Target, a serine kinase or one domain of it: MDRAELRLHLERLDAAVPALRASSPDRRHFWQAFANMAAAIESKAMTSEDAQFVGRRAEEILSWHGLESTDQSI

Starting antibody Fv: VH: EVQLVESGGGLVQPDGSLRLSCAVSGYSTGSWTRWNWIRQTPGKGLEWVASVVTKRLTDYNPSVKGRITISRDGSKNTFYLQMNSLRAEDTAVYYCAKQHNDDGLNWLDVWGQGTLVTVSS VL: DIQLTQSPSSLSASVGDRVTITCRASKSISSDLGNYLNWYQQKPGRAPKLLIYAASNLQSGVPSRFSGSGSGTHFTLTISSLQPEDFATYYCQQSILYPLTFGQGTKVEIK

Predicted complex (target, then binder):
């Protein structure tokens, strides 16, 4: 999967966050589900650089939704 | 080829502490890969203990919460299990395992060979 | 928490036999995405090894005599013609909810 394809999957992940929040019983389940989806995208990267890009973008997606900066397993 | 190697097991006294390590090779460590500790005893079989993704995303079996901490070195392909206030029931072979995620599903695709922790009476 | 119960807990069988192991979950471990049920094989003194993922998919390198099926709360692992290297303990595992949980295991021994 090249970087353009990875970006498309990350856009889908970003768009899925509101529905994932609504369907999750608590923040812990949301974080587990989000991490699993991000890891699936990351695993399709063919280079270390693209895997790092996916990792950073997934962090940015959380920030865009106001979900970053508190390192608490809730 | 992905390989996981546990270390740090051994004999420890009750109420003692021990730190286990899992060294990962042959895999580009992404920030979102989930790494697990699973333990095994003859009486309880296989029991999931803890998992880590990032410093911010750790999960614990309620049976060990408050006594066990999982962590990951951000610069190394290594993650750890810190075990405190050890009890006889913590005697087990401890495995580390990699989670694979695809199509919204997940499984433990690679396991280490295990390290034995014995809590003496 | 989701409890997994395997049947039988142990069995004795001869080389060439067809073996079926069941795993029952206390709650559904299926969704529109698939089945969150995995099977592992463990030989004495060795780590568990992934055998089947998502109920029915063979992991790379696993012989085709192994198969899995099921959905919801009822799953099966079948070995169509038991071989000497298949004498081991088999575990089911659910991955839909944390804590991840395993069945108690099914030991397959030589008759």
């Amino acid at each position: 999967m090249d970087r353009a394809e990875l970006r498309l999957h990350l856009e889908r992940l970003d768009a899925a966050v509101p529905a994932l929040r609504a369907s999750s019983p608590d923040r812990r389940h949301f974080w587990q589900a989000f991490a699993n989806m991000a890891a699936a995208i990351e695993s399709k990267a063919m280079t270390s650089e693209d895997a790092q890009f996916v990792g950073r973008r997934a962090e940015e997606i959380l920030s865009w939704h106001g979900l970053e900066s508190t390192d608490q397993s809730i | 080829e992905v390989q996981l190697v546990e270390s740090g097991g051994g004999l420890v006294q009750p109420d003692g502490s021990l730190r286990l390590s899992c060294a990962v090779s042959g895999y580009s460590t992404g920030s979102w890969t989930r790494w697990n500790w699973i333990r095994q005893t003859p009486g309880k079989g296989l029991e999931w203990v803890a998992s880590v993704v990032t410093k911010r995303l750790t999960d614990y079996n309620p049976s060990v919460k408050g006594r066990i901490t999982i962590s990951r070195d951000g610069s190394k392909n290594t993650f750890y299990l810190q075990m405190n206030s050890l009890r006889a029931e913590d005697t087990a072979v401890y495995y580390c395992a990699k989670q694979h995620n695809d199509d919204g599903l997940n499984w433990l695709d690679v396991w280490g060979q295990g390290t034995l922790v014995t809590v003496s009476s | 928490d989701i409890q997994l119960t395997q049947s039988p807990s142990s069995l004795s069988a001869s080389v060439g036999d067809r073996v079926t192991i069941t795993c029952r979950a206390s709650k559904s471990i299926s969704s529109d995405l698939g089945n969150y049920l995995n099977w592992y094989q463990q030989k004495p003194g060795r780590a568990p090894k992934l055998l089947i993922y998502a109920a029915s998919n063979l992991q790379s390198g696993v012989p085709s005599r192994f198969s899995g099926s099921g959905s919801g709360t009822h799953f099966t692992l079948t070995i169509s013609s038991l071989q000497p290297e298949d004498f081991a303990t088999y575990y089911c595992q659910q991955s839909i909810l944390y804590p991840l949980t395993f069945g108690q295991g099914t030991k397959v021994e030589i008759k």

The site was mostly helical. VH Trp32 lay against the target's Phe34, Ala35, Ala38, Ala39, Gly55, Ala58, Glu59 and Leu62, while VH Arg56, VH Asp59 and VH Asp102 formed salt bridges with its Glu59, Arg28 and Lys44, respectively.

Numbering is sequential along each chain, and residues without a VH or VL label belong to the target. Every structure and outcome here was predicted by a model, not measured in a lab. Each mutant was built on and compared with the current lead, initially the starting design.

## Mutant 1

VH p.Val53Ile left predicted affinity about the same. In CDR-H2, valine had rested against Ala35, whereas the slightly larger isoleucine only grazed it. The mutation was not kept.

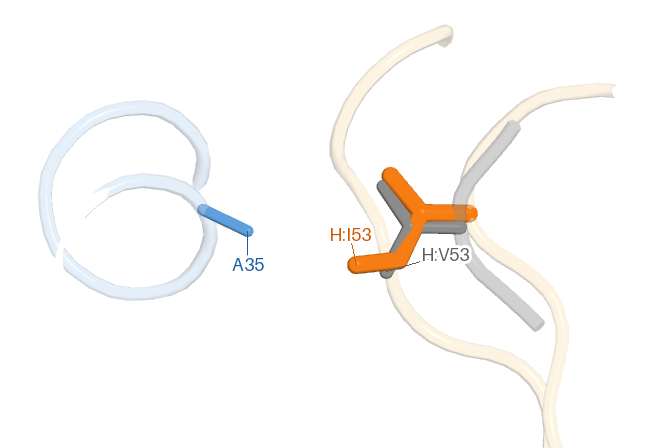
VH p.Val53Ile beside Ala35, with the old side chain gray, the new one orange and target residues blue. Here and below, any dashes link polar atoms that lie close in one sampled model; some don't hold up in repeat predictions, and the text doesn't count them.

## Mutant 2

With VH p.Val53Met + VL p.Tyr98Gln, predicted affinity was far lower. The original residues had contacted Ala35 and Gln32, respectively, but the model could not place the mutant confidently. Neither mutation could be blamed individually, and both were dropped.

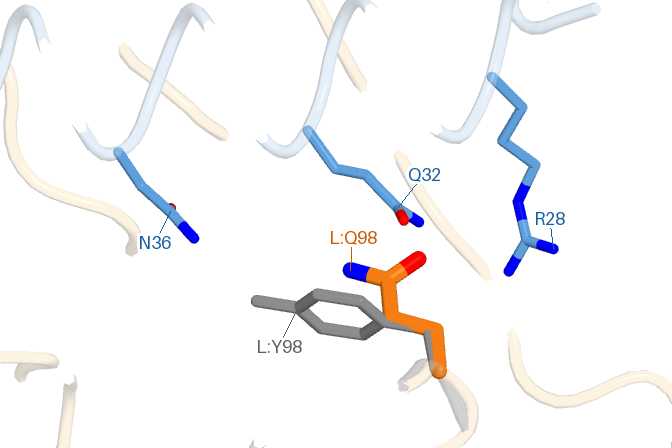
VL p.Tyr98Gln, overlaid on the earlier pose, with Arg28, Gln32 and Asn36.

## Mutant 3

VL p.Tyr98Asn gave higher predicted affinity and became the current lead. The CDR-L3 tyrosine had leaned on Gln32, while the smaller asparagine made no consistent target contact. The ring was evidently dispensable, though the contacts did not explain the gain.

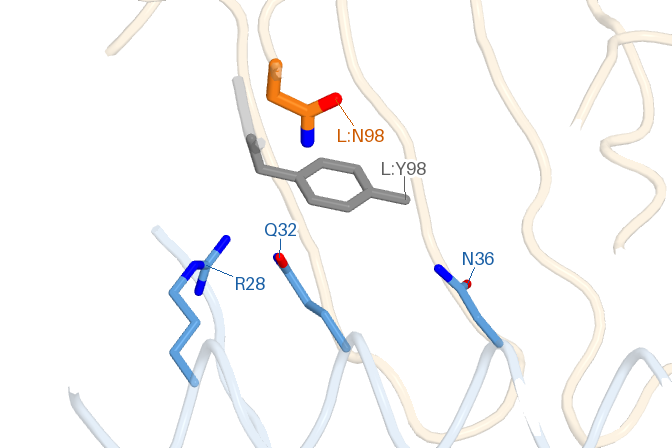
VL p.Tyr98Asn with Arg28, Gln32 and Asn36.

## Mutant 4

Predicted affinity rose with VH p.Gly30Arg, which was carried forward. Glycine in CDR-H1 had only brushed Glu42. Arginine packed against Glu42 and Ala51 and hydrogen-bonded to the backbone of Ala45, and VH Ser31 gained a backbone hydrogen bond to Glu42. A long side chain ending in hydrogen-bond donors probably suited this spot, where a target helix gives way to a loop.

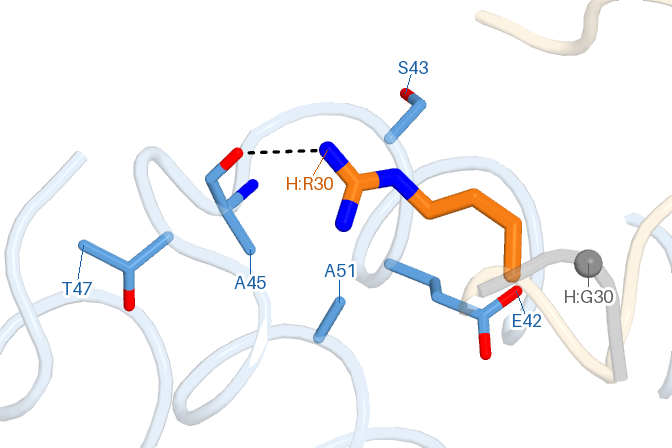
VH p.Gly30Arg with Glu42, Ser43, Ala45, Thr47 and Ala51.

## Mutant 5

VL p.Pro99Gln was far less likely to bind, by the model, and was discarded. Neither residue contacted the target consistently, yet the pose shifted and VH Arg30 lost Glu42, Ala45 and Ala51. New bonds to Glu42, Ser43 and Lys44 apparently did not compensate. Removing the rigid proline may have affected this lead indirectly, through CDR-L3.

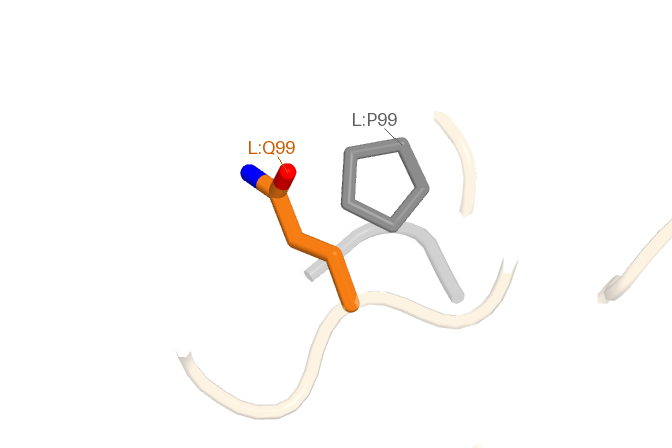
VL p.Pro99Gln, with the old binder overlaid on the new pose and no target residue near enough to draw.

## Mutant 6

VH p.Asn101Leu lowered predicted affinity sharply and was rejected. The CDR-H3 asparagine had packed against Asn36, Ala39 and Ala40, and leucine kept only the first two. The pose moved, again costing VH Arg30 its contacts. A compact polar amide seemed to fit this helix face better than a branched hydrocarbon.

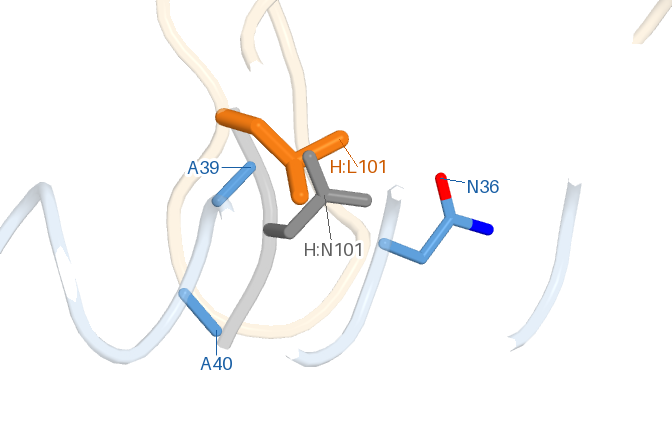
VH p.Asn101Leu with Asn36, Ala39 and Ala40.

## Mutant 7

The model rated VH p.Thr58Arg far less likely to bind, so the current lead stayed. The CDR-H2 threonine had hydrogen-bonded to Arg28 through its backbone, and the mutant had no reliable pose. Since arginine can offer the same backbone bond, that contact did not explain the drop.

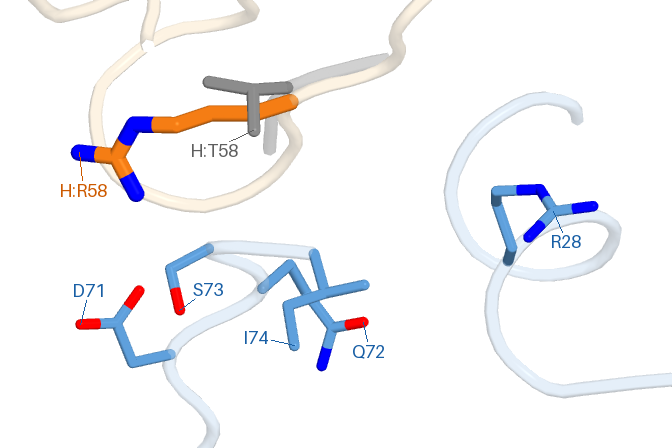
VH p.Thr58Arg with Arg28, Asp71, Gln72, Ser73 and Ile74.

## Mutant 8

VH p.Thr58Arg + VL p.Ile96Gly also had much lower predicted affinity and was set aside. VH Arg58 retained the backbone bond to Arg28, and VL position 96 had no stable target contact before or after. VH Asn101 gained a backbone bond to Ser43, but VH Arg30 lost its hold. The glycine thus failed to rescue the arginine mutation.

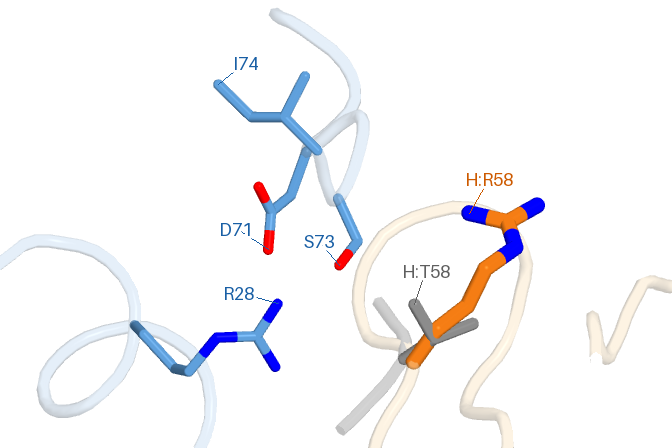
VH p.Thr58Arg with Arg28, Asp71, Ser73 and Ile74.

## Mutant 9

Predicted affinity fell steeply with VH p.Arg30Ile, which was not kept. Isoleucine held none of arginine's contacts with Glu42, Ala45 and Ala51, probably for lack of reach and a polar tip. VH Ser31 and VH Trp32 lost contacts with Glu42 too, and VH Asn101 left Asn36, although new hydrogen bonds formed to Glu42 and Ser43.

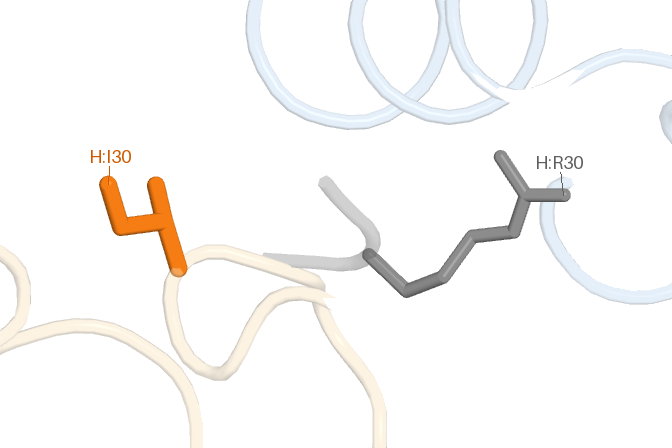
VH p.Arg30Ile, with the old binder overlaid on the new pose and no target residue within drawing range.

## Mutant 10

VH p.Thr29Arg + VH p.Arg34Gln raised predicted affinity and became the current lead. Both lay in CDR-H1. VH Thr29 had skimmed Glu42, Ser48, Ala51 and Gln52, and its replacement skimmed only the last two. VH Gln34 hydrogen-bonded to Gln32, as the arginine had. These contacts explained neither the gain nor which mutation supplied it.

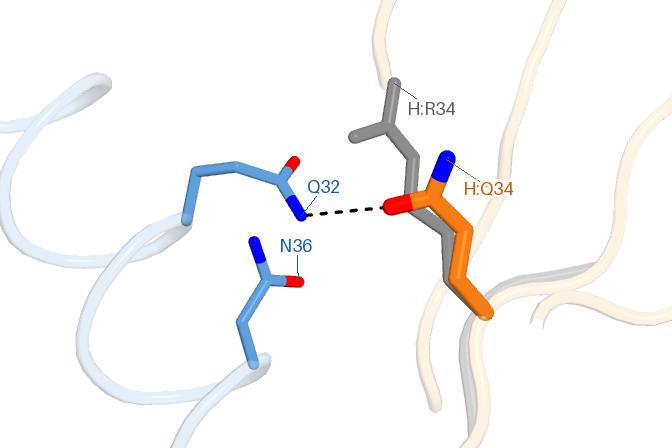
VH p.Arg34Gln with Gln32 and Asn36.

## Mutant 11

On the new lead, VH p.Thr58Arg made little difference to predicted affinity and was not adopted. Threonine now had no lasting target contact, while arginine formed a salt bridge with Asp71, near the target's C-terminus. That charge pair brought no clear benefit, and the earlier penalty appeared to depend on the surrounding design.

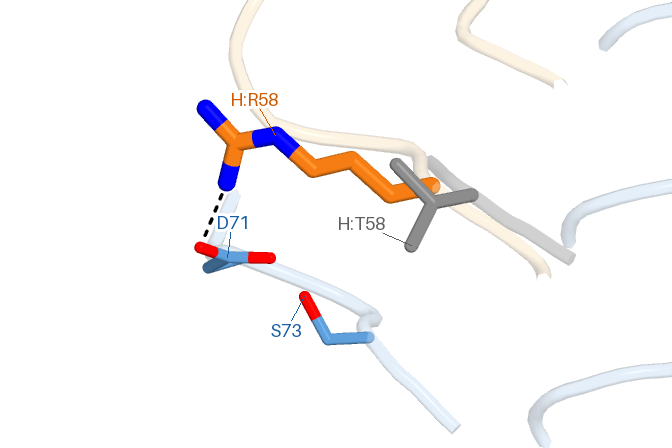
VH p.Thr58Arg with Asp71 and Ser73.

## Mutant 12

The reversion VH p.Gln34Arg was about as likely to bind as the current lead, by the model. Glutamine had hydrogen-bonded to Gln32, and arginine bonded to that residue's backbone and to Asn36. Either polar side chain seemed to serve, suggesting that VH p.Thr29Arg had supplied much of mutant 10's gain. The glutamine stayed.

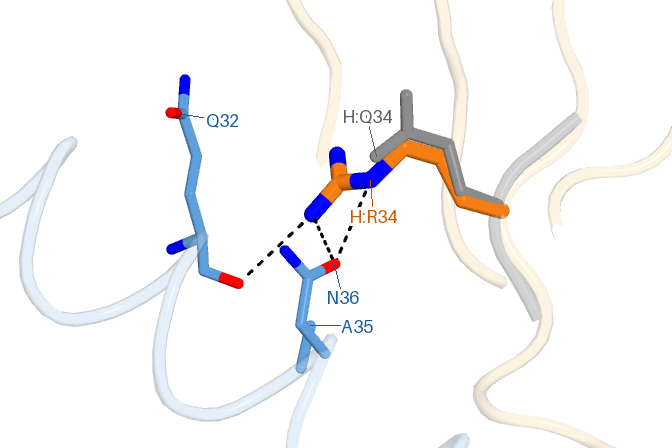
VH p.Gln34Arg with Gln32, Ala35 and Asn36.

## Mutant 13

VH p.Trp32Met brought far lower predicted affinity and was dropped. Tryptophan had covered the patch from Phe34 to Leu62, with a backbone hydrogen bond to Glu42 and a bond to the backbone of Gly55. With methionine, no trustworthy pose emerged. The target's alanines and glycine probably leave a hollow that a broad ring fills and a slender chain cannot.

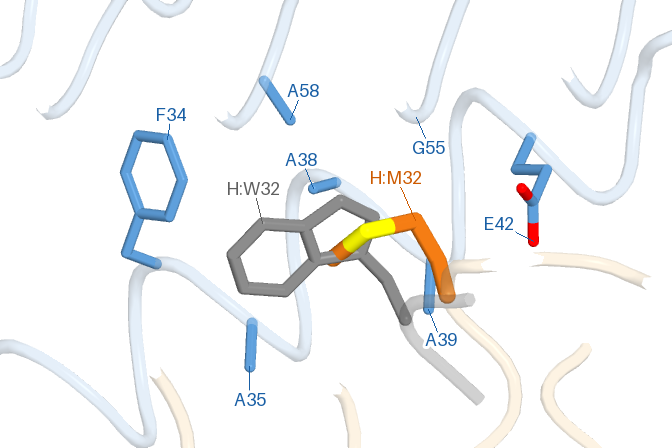
VH p.Trp32Met with Phe34, Ala35, Ala38, Ala39, Glu42, Gly55 and Ala58.

## Mutant 14

Predicted affinity was essentially unchanged by VH p.Val53Gln. Glutamine kept valine's packing against Ala35 and added a hydrogen bond to Asn36. Burying a polar group costs it bonds to water, which may have offset the gain. Valine was retained.

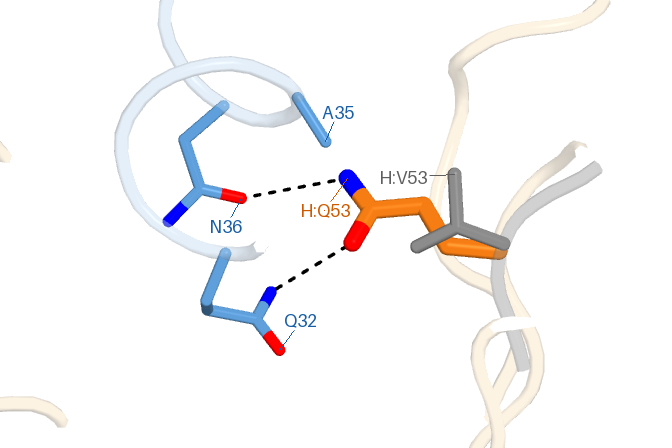
VH p.Val53Gln with Gln32, Ala35 and Asn36.

## Mutant 15

By the model, VH p.Trp32Gln was much less likely to bind, and tryptophan stayed. Its extensive contacts gave way to an uncertain pose. Glutamine can donate a hydrogen bond as tryptophan does, but like methionine it lacks the large, flat surface this patch seemed to need.

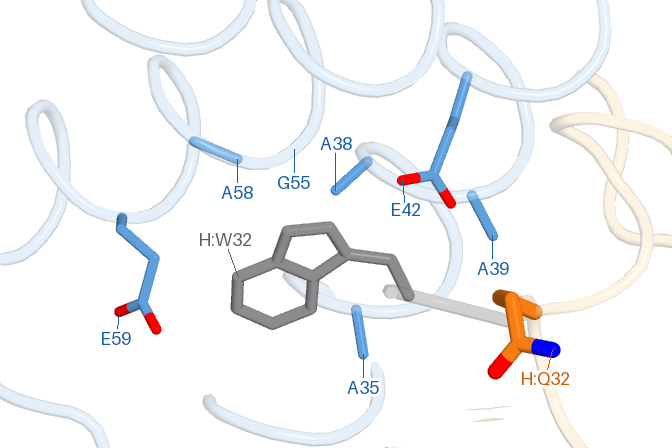
VH p.Trp32Gln, overlaid on the earlier pose, with Ala35, Ala38, Ala39, Glu42, Gly55, Ala58 and Glu59.

## Mutant 16

VH p.Arg30Leu + VH p.His100Ser had lower predicted affinity and was rejected. Leucine still packed against Glu42, but lost Ala51 and arginine's hydrogen bonds to the Glu42 and Ala45 backbones. Serine gave up histidine's faint contact with Ser43. Elsewhere, contacts formed with Arg28 and Asn36. The decline echoed mutant 9, though the two mutations' effects could not be separated.

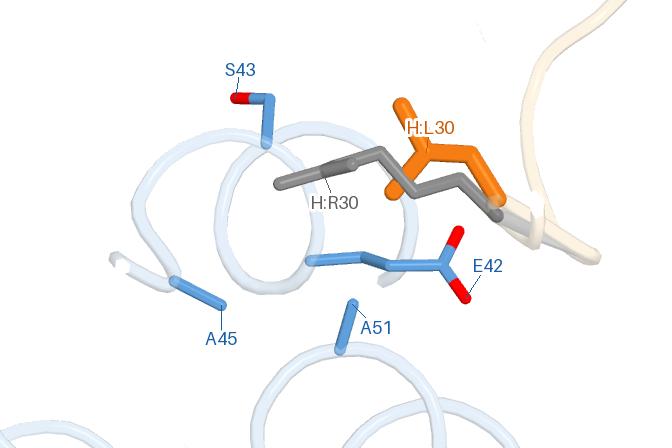
VH p.Arg30Leu with Glu42, Ser43, Ala45 and Ala51.

## Mutant 17

VH p.Thr58Arg + VL p.Pro99Gln left predicted affinity roughly level and was not kept. Where threonine had no regular partner, VH Arg58 made a backbone hydrogen bond to Ser73. VL position 99 still made no consistent contact, while VL Asn98 now packed against Gln32. Each mutation had been very costly on an earlier lead, and the contacts did not explain why this one tolerated both.

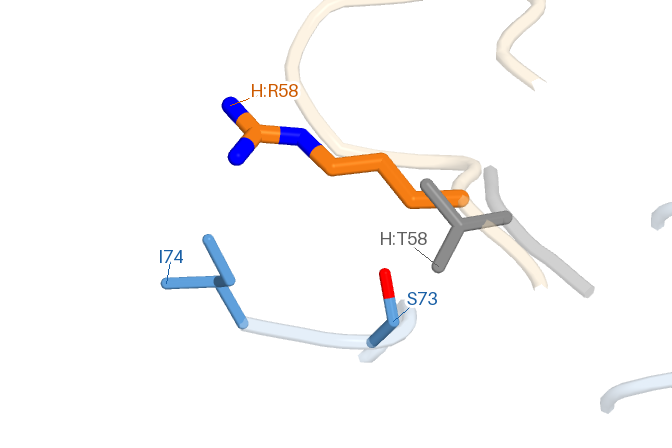
VH p.Thr58Arg with Ser73 and Ile74.

## The final design

Mutant 10 was the best overall, carrying VH p.Thr29Arg + VH p.Gly30Arg + VH p.Arg34Gln + VL p.Tyr98Asn. Its predicted affinity was far higher than the starting design's, and the model was moderately confident in its interface.

Final sequence: VH: EVQLVESGGGLVQPDGSLRLSCAVSGYSRRSWTQWNWIRQTPGKGLEWVASVVTKRLTDYNPSVKGRITISRDGSKNTFYLQMNSLRAEDTAVYYCAKQHNDDGLNWLDVWGQGTLVTVSS VL: DIQLTQSPSSLSASVGDRVTITCRASKSISSDLGNYLNWYQQKPGRAPKLLIYAASNLQSGVPSRFSGSGSGTHFTLTISSLQPEDFATYYCQQSILNPLTFGQGTKVEIK

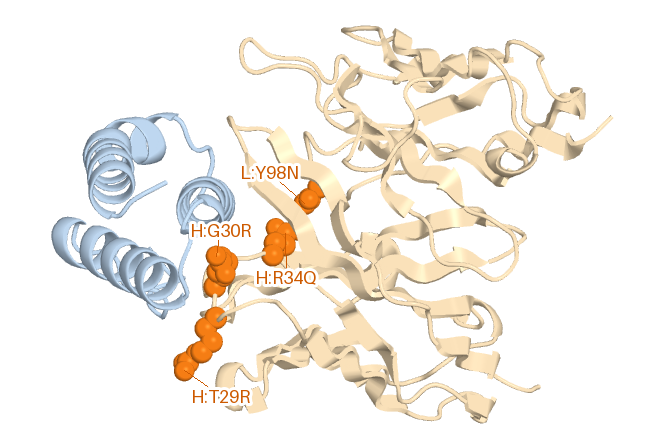
The final complex, with the target pale blue, the binder pale orange and side chains that differ from the start as orange spheres.

## What this target wanted

The predictions favored an interface built around CDR-H1, with a broad aromatic ring at VH Trp32 between the helices and a long hydrogen-bond donor at VH Arg30 reaching Glu42, Ala45 and Ala51. They also preferred compact, polar VH Asn101 against Asn36, Ala39 and Ala40. Salt bridges from VH Lys55 to Glu59, VH Asp59 to Arg28 and VH Asp102 to Lys44 were present in the final model, but those positions were never varied.

Asparagine was favored over tyrosine at VL 98, and probably arginine over threonine at VH 29, without clear contact explanations. VH 34 accepted glutamine or arginine, and VH 53 accepted valine, isoleucine or glutamine. The predictions argued against shrinking VH Trp32 or putting branched hydrophobic residues at VH 30 or VH 101. Arginine at VH 58 and glutamine at VL 99 were neutral at best, and very costly in one background.